The target is a Mediator of RNA polymerase II transcription subunit from Arabidopsis thaliana, possibly just one domain of it. The site is mostly helical, with a polar stretch from Asp55 to Gln69 and a hydrophobic patch around Val70, Met79, Ile81 and Leu82.

Target sequence: MENENGDDWREEVFQKLRSMRERYLPHVTDVYQRLADKLNHEESLPQQQRSKHFDKFQSMKTNIEQLIQVLSLRKRNIMPILKDCRWDYYEKRIIYFLITLRTGWEDSTAKAASRSVS

The starting binder is an antibody Fv: VH: EVQLQQPGPVLVKPGASVRMSCKASGYTFTEHSMNWVKQSHGKSLEWIGIINSKNGNTKYNQKFKGKATLTVDTSSSTAYMELNSLTSEDSAVYYCTRLFNLFSSENSNDYWGQGTSVTVSS VL: DVVLTQTPLSLPVNIGDQASISCKSTKSLVNFLDFNSLDWYLQKPGQSPQLLIYLASNRYSGVPDRFSGSGSGTDFTLKISRVEAEDLGVYYCFQNYNLYTFGSGTKLEIK

Predicted complex (target, then binder):
Amino acid sequence: MENENGDDWREEVFQKLRSMRERYLPHVTDVYQRLADKLNHEESLPQQQRSKHFDKFQSMKTNIEQLIQVLSLRKRNIMPILKDCRWDYYEKRIIYFLITLRTGWEDSTAKAASRSVS
Amino acid sequence: EVQLQQPGPVLVKPGASVRMSCKASGYTFTEHSMNWVKQSHGKSLEWIGIINSKNGNTKYNQKFKGKATLTVDTSSSTAYMELNSLTSEDSAVYYCTRLFNLFSSENSNDYWGQGTSVTVSS
Amino acid sequence: DVVLTQTPLSLPVNIGDQASISCKSTKSLVNFLDFNSLDWYLQKPGQSPQLLIYLASNRYSGVPDRFSGSGSGTDFTLKISRVEAEDLGVYYCFQNYNLYTFGSGTKLEIK
């Protein structure tokens, strides 16, 4: 049963995305830049000298690029396929990703010591 | 009325360079990236690279690094690709394209130029 | 690297037949929002490629409903319920999950 016009749902999605953009985009952009710099350095190496995690980091970079595009959507560009997207669920996934990546980088430089403190 | 205009066929000698254009109209050029795709006769499509029309940042298929150079001129809404050190293996049709992007597709954004045929004669 | 392998490479059909084309990826194409980042293109003779299906199963604007896409993760299928003469050409799957890759192509032809 339709209880609103086609613009009400798009405005609701837009406001959720705008809130997420304002809250997370600076952090996501920082993570992106660090990952891009790391991958750019490794890409200049022969394939046998690259990290065994190179493909995983490339996939993470791709996911972050798509996240930045989603967070930057203008209201007019929000397609109907996104109407019923679980934005609250994806917001929690973003937060978990940012926390996990920050912790992982600290562990790689300080070696597990930060994990034992908690 | 989005249009991507590419020049007609070109004939070039081995070892030379060629620079081909892709003039965009009907949309805000700086809000969309431009891709380039190679198709040799009777062969599959190969993605060459992408350029951000606003800041000029590029990503290339590893196969085409050192072969292709992508640039933009925002004042004329034109993307360019230069191919250097041409060999017969570079003979192909080259497309510029604004590939479909789910997150910017409100206006149906999958547009291709008609292609520029490059023939490298021995 | 993501590699897309299409089968068959050539698919002879009669007008009115059902056609089915497979695309397999060496890596999962599921993105952060749980969409499958795989598209299908048709290149008719003498034309530029045209988009048919995006995100594995969504028909692009103006595409007839005899075209359908299915699959997830690494295995994808394009089906044509009743082939028409205008459907002849080369079909490509295309991934935009990690950089961009076209599949090897499947030529749909009359036989």
């Amino acid at each position: 049963m339709e209880n609103e016009n086609g613009d009400d749902w798009r405005e609701e999605v837009f406001q959720k995305l705008r809130s997420m953009r304002e809250r997370y985009l600076p952090h996501v952009t920082d993570v992106y830049q660090r990952l891009a710099d790391k991958l750019n350095h490794e890409e200049s190496l022969p394939q046998q000298q690259r990290s065994k995690h190179f493909d995983k980091f490339q996939s993470m970079k791709t996911n972050i690029e798509q996240l930045i595009q989603v967070l930057s959507l203008r209201k007019r560009n929000i397609m109907p396929i996104l109407k019923d997207c679980r934005w609250d669920y994806y917001e929690k996934r973003i937060i978990y990703f940012l926390i996990t990546l920050r912790t992982g980088w600290e562990d790689s430089t300080a070696k597990a010591a930060s994990r034992s403190v908690s | 009325e989005v249009q991507l205009q590419q020049p007609g066929p070109v004939l070039v000698k081995p070892g030379a360079s060629v620079r081909m254009s892709c003039k965009a109209s009907g949309y805000t050029f700086t809000e969309h990236s431009m891709n380039w795709v190679k198709q040799s006769h009777g062969k599959s499509l190969e993605w060459i690279g992408i350029i951000n029309s606003k800041n000029g940042n590029t990503k290339y298929n590893q196969k085409f690094k050192g072969k292709a150079t992508l640039t933009v001129d925002t004042s004329s809404s034109t993307a360019y690709m230069e191919l250097n050190s041409l060999t017969s293996e570079d003979s192909a049709v080259y497309y510029c394209t604004r590939l479909f992007n789910l997150f910017s597709s409100e206006n149906s954004n999958d547009y291709w130029g008609q292609g520029t045929s490059v023939t490298v004669s021995s | 690297d993501v590699v897309l392998t299409q089968t068959p490479l050539s698919l002879p059909v009669n007008i009115g037949d059902q056609a089915s084309i497979s695309c397999k990826s060496t890596k999962s194409l599921v993105n952060f929002l749980d969409f499958n980042s795989l598209d299908w293109y048709l290149q008719k003779p003498g034309q530029s490629p045209q988009l048919l299906i995006y995100l594995a199963s969504n028909r692009y604007s103006g595409v007839p409903d005899r075209f359908s896409g299915s699959g997830s993760g690494t295995d994808f299928t394009l089906k044509i319920s009743r082939v028409e003469a205008e459907d002849l050409g080369v079909y490509y799957c295309f991934q935009n999950y990690n950089l961009y890759t076209f599949g090897s192509g499947t030529k749909l032809e009359i036989k």

Heavy- and light-chain residues carry H: and L:, target residues have no prefix, and numbering is sequential along each chain. All structures and binding outcomes here are computed rather than measured, and could be mistaken.

At the start, CDR-H3 covers the hydrophobic patch, CDR-L1 reaches across to Trp87, Tyr90 and Arg93, and CDR-L3 hydrogen-bonds to Thr62 and Asn63.

The first candidate carries H:Leu102Val in CDR-H3, and the predicted outcome is an improvement. Leucine touches Met79, while valine touches both Met79 and Leu82. The shorter, branched side chain may sit more snugly against these nonpolar residues. The mutation is carried forward.

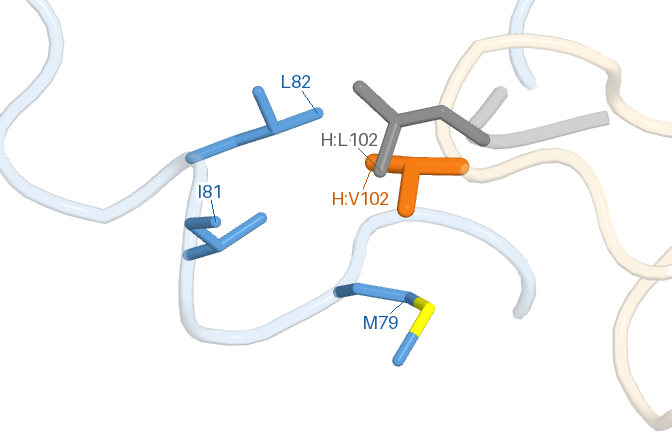
H:Leu102Val near target Met79, Ile81 and Leu82, with the old side chain in gray, the new one in orange and target residues in blue. Dashes in these pictures mark polar contacts in a single prediction; the text follows the consensus of the predictions, so the two can differ.

For L:Tyr97Phe with L:Asn98Tyr, both in CDR-L3, the predicted change in binding is an increase. L:Tyr97 rests on Thr62 and makes a backbone hydrogen bond with Gln66, whereas phenylalanine lies against Thr62, Asn63 and Gln66. L:Asn98 only grazes Thr62, but tyrosine reaches Gln58 and Ser59, and L:Lys27 gains a hydrogen bond to Gln58. Broad rings plausibly cover this polar helix well, though the credit cannot be divided here. Both mutations are kept.

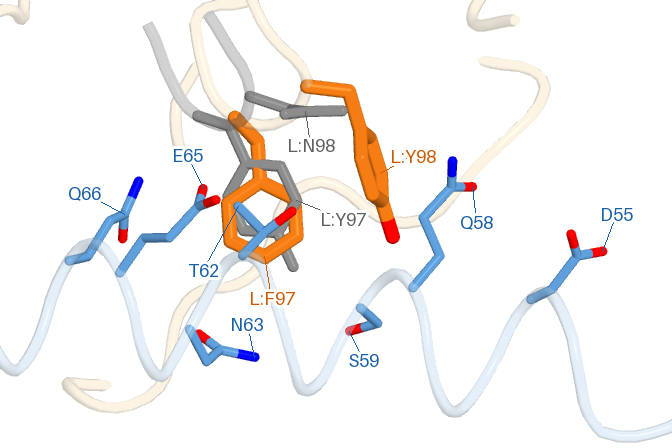
L:Tyr97Phe and L:Asn98Tyr beside target Gln58, Ser59, Thr62, Asn63 and Gln66.

L:Phe97Leu is expected to weaken binding greatly. The contacts of the ring with Thr62, Asn63 and Gln66 give way to a complex that cannot be placed reliably. Leucine is also hydrophobic, so the ring's size and flat shape probably matter. Phenylalanine stays.

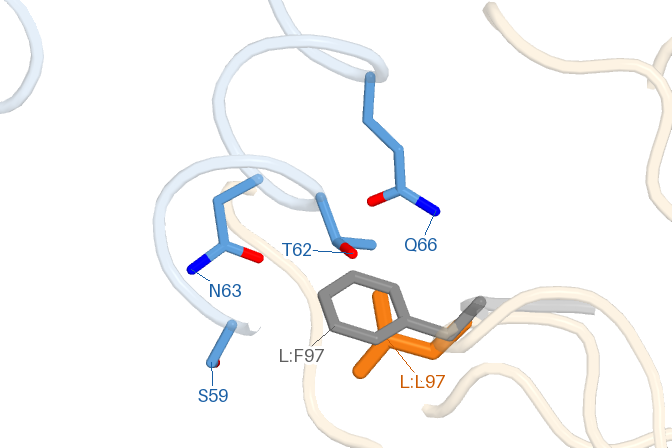
L:Phe97Leu beside target Ser59, Thr62, Asn63 and Gln66.

After H:Ser108Gly and H:Asn109Asp in CDR-H3, the binder is predicted to hold the target more tightly than the best design so far. Neither position has a lasting target contact before or after, but H:Val102 picks up Ile81 and regains Leu82, a contact that had lapsed. A flexible glycine or a new charge may let the loop settle differently, although the contacts do not establish this. Both are carried forward.

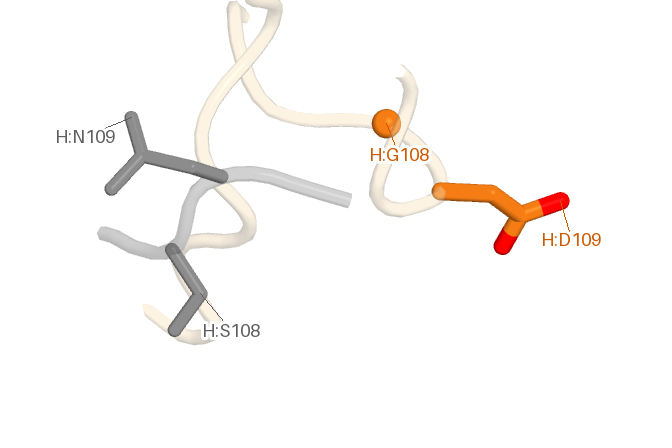
H:Ser108Gly and H:Asn109Asp, with the old binder laid onto the new pose and no target residue close enough to draw.

The next candidate combines L:Asn58Val in CDR-L2 with L:Phe97Gln, and the predicted outcome is a steep decline. L:58 only brushes Ile81 in either form. Glutamine replaces the ring's packing with hydrogen bonds to Asn63 and Gln66, while H:Val102 loses Ile81 and Leu82. Together with the leucine result, this suggests that L:97 needs a ring, though L:Val58 may share the blame. Neither is kept.

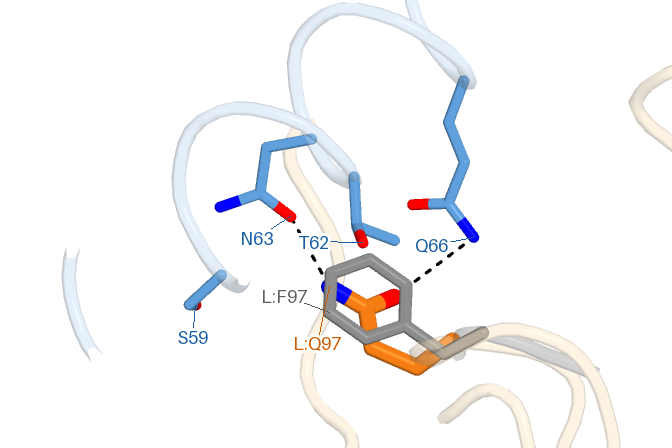
L:Phe97Gln beside target Ser59, Thr62, Asn63 and Gln66.

For L:Tyr98Val, the modelled change in binding is a decrease. Tyrosine spans Gln58, Ser59 and Thr62, but valine hardly reaches Thr62, and the bond from L:Lys27 to Gln58 disappears. This single mutation shows that the tyrosine contributes to the prediction in its own right, probably through its reach along the helix. It stays.

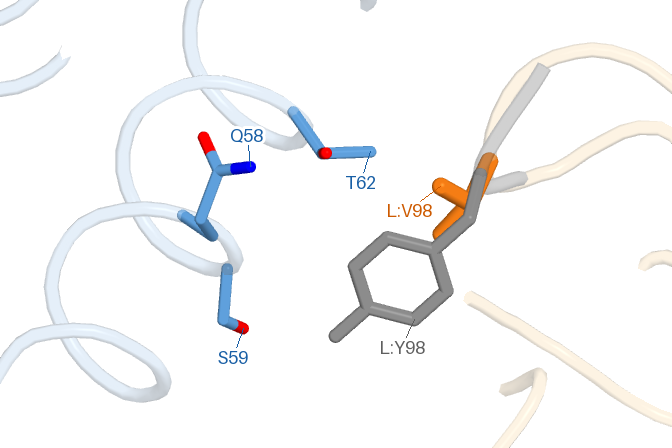
L:Tyr98Val beside target Gln58, Ser59 and Thr62.

H:Phe100Pro in CDR-H3 is expected to weaken binding sharply. Phenylalanine leans on Met79, a good partner for an aromatic ring, while proline makes no stable contact. H:Val102 also loses Ile81 and Leu82, and H:Ser104 loses Gln69, so proline's constrained backbone may reshape the loop. The mutation is dropped.

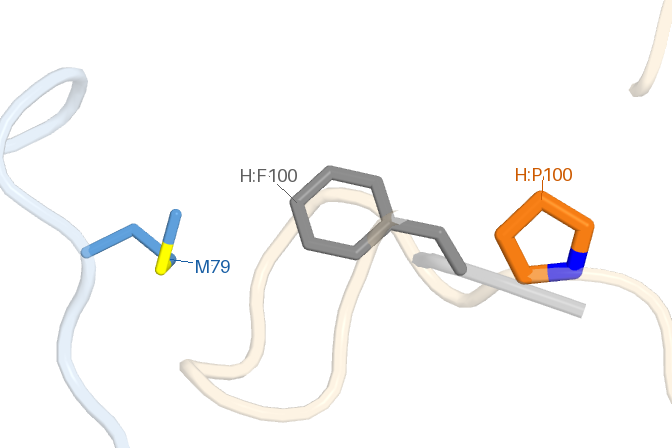
H:Phe100Pro near target Met79.

With H:Phe103Ile in CDR-H3 and L:Asn31Phe in CDR-L1, the predicted hold is far looser than that of the best design so far. Originally, H:Phe103 lies against Val70 and shares a backbone-to-backbone hydrogen bond with it, and L:Asn31 hydrogen-bonds to Gln66. The candidate has no dependable placement, so its contacts cannot be read. Losing the ring or the amide could be responsible, and both mutations are discarded.

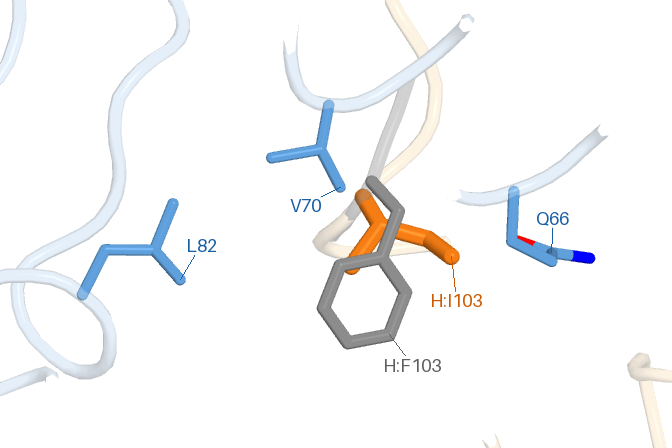
H:Phe103Ile near target Gln66, Val70 and Leu82.

Another candidate pairs H:Lys59Tyr in CDR-H2 with L:Leu33Tyr in CDR-L1, and the predicted outcome is a large decline. The lysine forms a salt bridge with Glu65, and the leucine nestles against Trp87 and Tyr90, with a backbone hydrogen bond to Tyr90. With the tyrosines, the binding arrangement is uncertain. Either ring might crowd its surroundings, and neither is adopted.

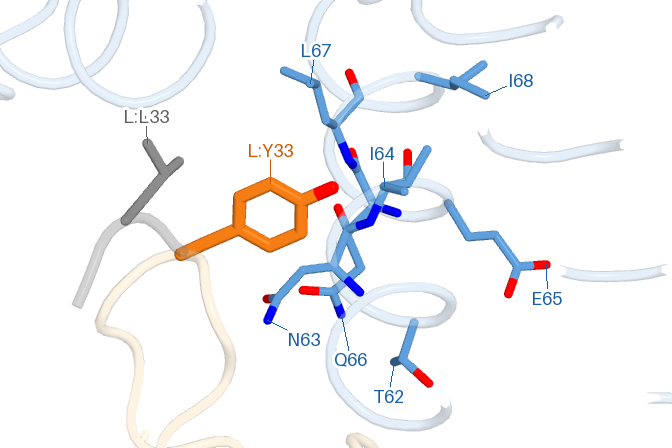
L:Leu33Tyr, with the variant laid onto the earlier design's pose and target Thr62 through Ile68 drawn.

For H:Ser105Tyr in CDR-H3 with L:Tyr98Asn, the computed change in binding is a decrease. Serine touches Arg74 and hydrogen-bonds to its backbone. The tyrosine replacing it meets Ser72 and makes backbone hydrogen bonds with Gln69 and Asn77. L:Asn98 retains only Thr62, and L:Lys27 again loses Gln58. The resemblance to L:Tyr98Val suggests that losing that ring could account for the drop, leaving the effect of H:Tyr105 unresolved. Neither is kept.

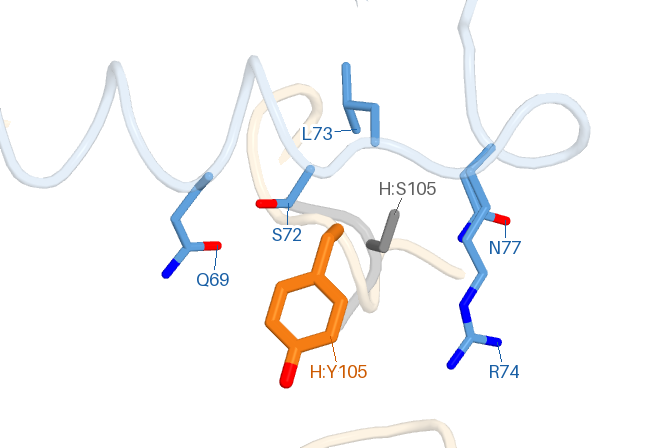
H:Ser105Tyr among target Gln69, Ser72, Leu73, Arg74 and Asn77.

L:Leu33Val with the framework mutation L:Tyr54Glu is expected to weaken binding greatly. Valine keeps the Tyr90 contacts but exchanges Trp87 for Cys85. L:Tyr54 skims Met79 and Ile81, whereas glutamate has no settled contact, and elsewhere the Glu65 salt bridge is lost. Valine may be too short, or a charge may be unwelcome beside the hydrophobic patch. Both are set aside.

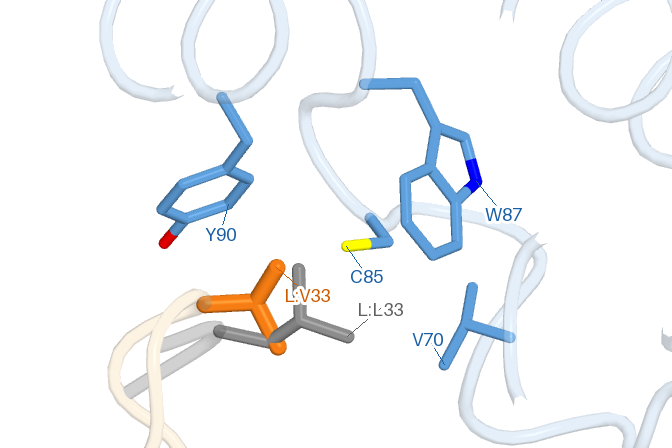
L:Leu33Val near target Val70, Cys85, Trp87 and Tyr90.

After L:Leu33Ile and L:Phe35Leu in CDR-L1, the modelled grip is looser than that of the best design so far. Isoleucine preserves leucine's contacts and adds Cys85. At L:35, phenylalanine covers Ile81 and Leu82 but leucine reaches only Ile81, and H:Val102 loses both. Thinner coverage of the patch is a plausible cause, though neither mutation is tested alone. The pair is dropped.

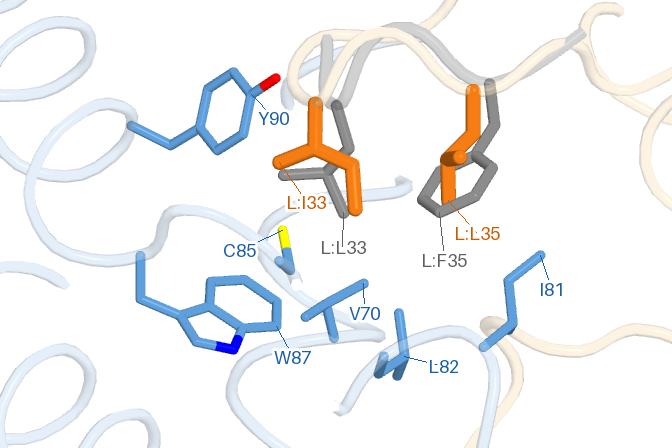
L:Leu33Ile and L:Phe35Leu near target Ile81, Leu82, Cys85, Trp87 and Tyr90.

A further candidate introduces L:Asn31Tyr and L:Phe35Tyr, and the predicted outcome is a severe decline. L:Tyr31 lies against Gln66 without asparagine's hydrogen bond. L:Tyr35 still touches Ile81 and hydrogen-bonds to its backbone, but gives up Leu82. H:Val102 loses Ile81 and Leu82, and the Glu65 salt bridge goes too. The hydroxyl may pull the L:35 ring out of place, or L:31 may have too little room for a ring. Neither is retained.

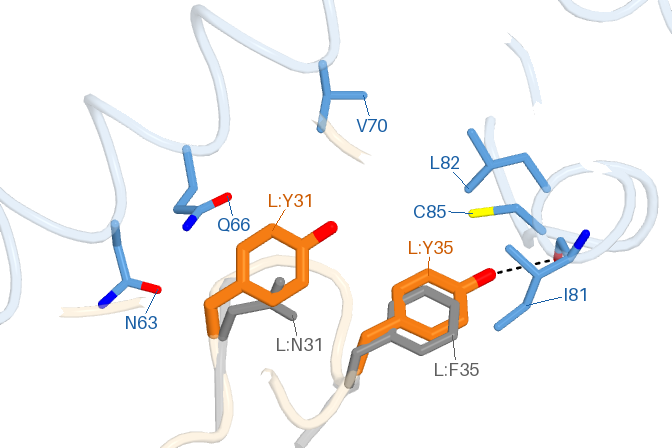
L:Phe35Tyr and L:Asn31Tyr near target Asn63, Gln66, Val70, Ile81 and Leu82.

For H:Lys59Thr with L:Ser37Gly in CDR-L1, the predicted change in binding is essentially none. Threonine gives up the Glu65 salt bridge, and glycine loses serine's faint contact with Gln66. Unless the mutations offset each other, both contacts seem dispensable, so the missing bridge alone probably does not explain the H:Lys59Tyr candidate. The best design so far stands.

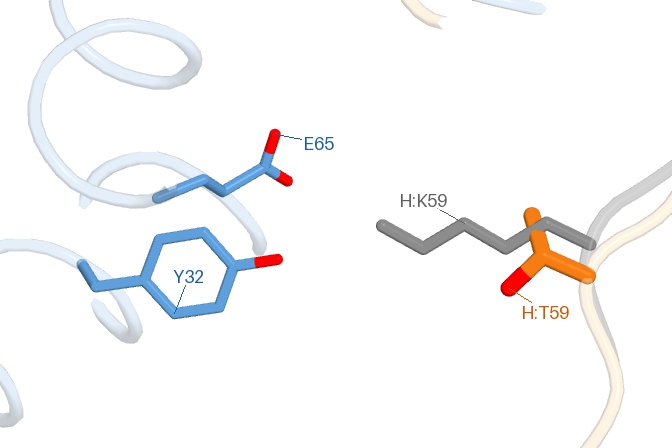
H:Lys59Thr near target Tyr32 and Glu65.

The overall best design carries H:Leu102Val, H:Ser108Gly, H:Asn109Asp, L:Tyr97Phe and L:Asn98Tyr. It is predicted to bind far better than the start, with a confidently modelled interface.

Final sequence: VH: EVQLQQPGPVLVKPGASVRMSCKASGYTFTEHSMNWVKQSHGKSLEWIGIINSKNGNTKYNQKFKGKATLTVDTSSSTAYMELNSLTSEDSAVYYCTRLFNVFSSENGDDYWGQGTSVTVSS VL: DVVLTQTPLSLPVNIGDQASISCKSTKSLVNFLDFNSLDWYLQKPGQSPQLLIYLASNRYSGVPDRFSGSGSGTDFTLKISRVEAEDLGVYYCFQNFYLYTFGSGTKLEIK

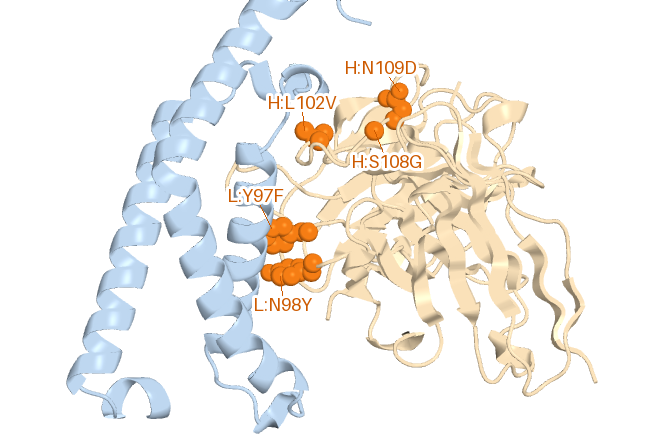
The whole final complex, with the target in pale blue, the binder in pale orange and side chains that differ from the start as orange spheres.

Against this target, the predictions favor aromatic rings along the polar helix: phenylalanine at L:97 over Thr62, Asn63 and Gln66, and tyrosine at L:98 reaching Gln58 and Ser59. On the Met79, Ile81 and Leu82 patch they favor nonpolar coverage, from phenylalanine at H:100 and a compact valine at H:102, with glycine and aspartate together at H:108 and H:109 further along the loop.

Paired mutations give weaker support for keeping H:Phe103 on Val70, L:Phe35 on Ile81 and Leu82, L:Leu33 against Trp87 and Tyr90, and the small polar L:Asn31 at Gln66. L:Phe32 and L:Asp34 also carry the interface, the latter through a salt bridge to Arg93, but are never varied.

The predictions argue against non-aromatic replacements at L:97 and L:98, proline at H:100 and, less certainly, rings at L:31 and L:33 or a charge at L:54. New hydrogen bonds do not rescue candidates that give up the favored packing, and the Glu65 salt bridge appears optional.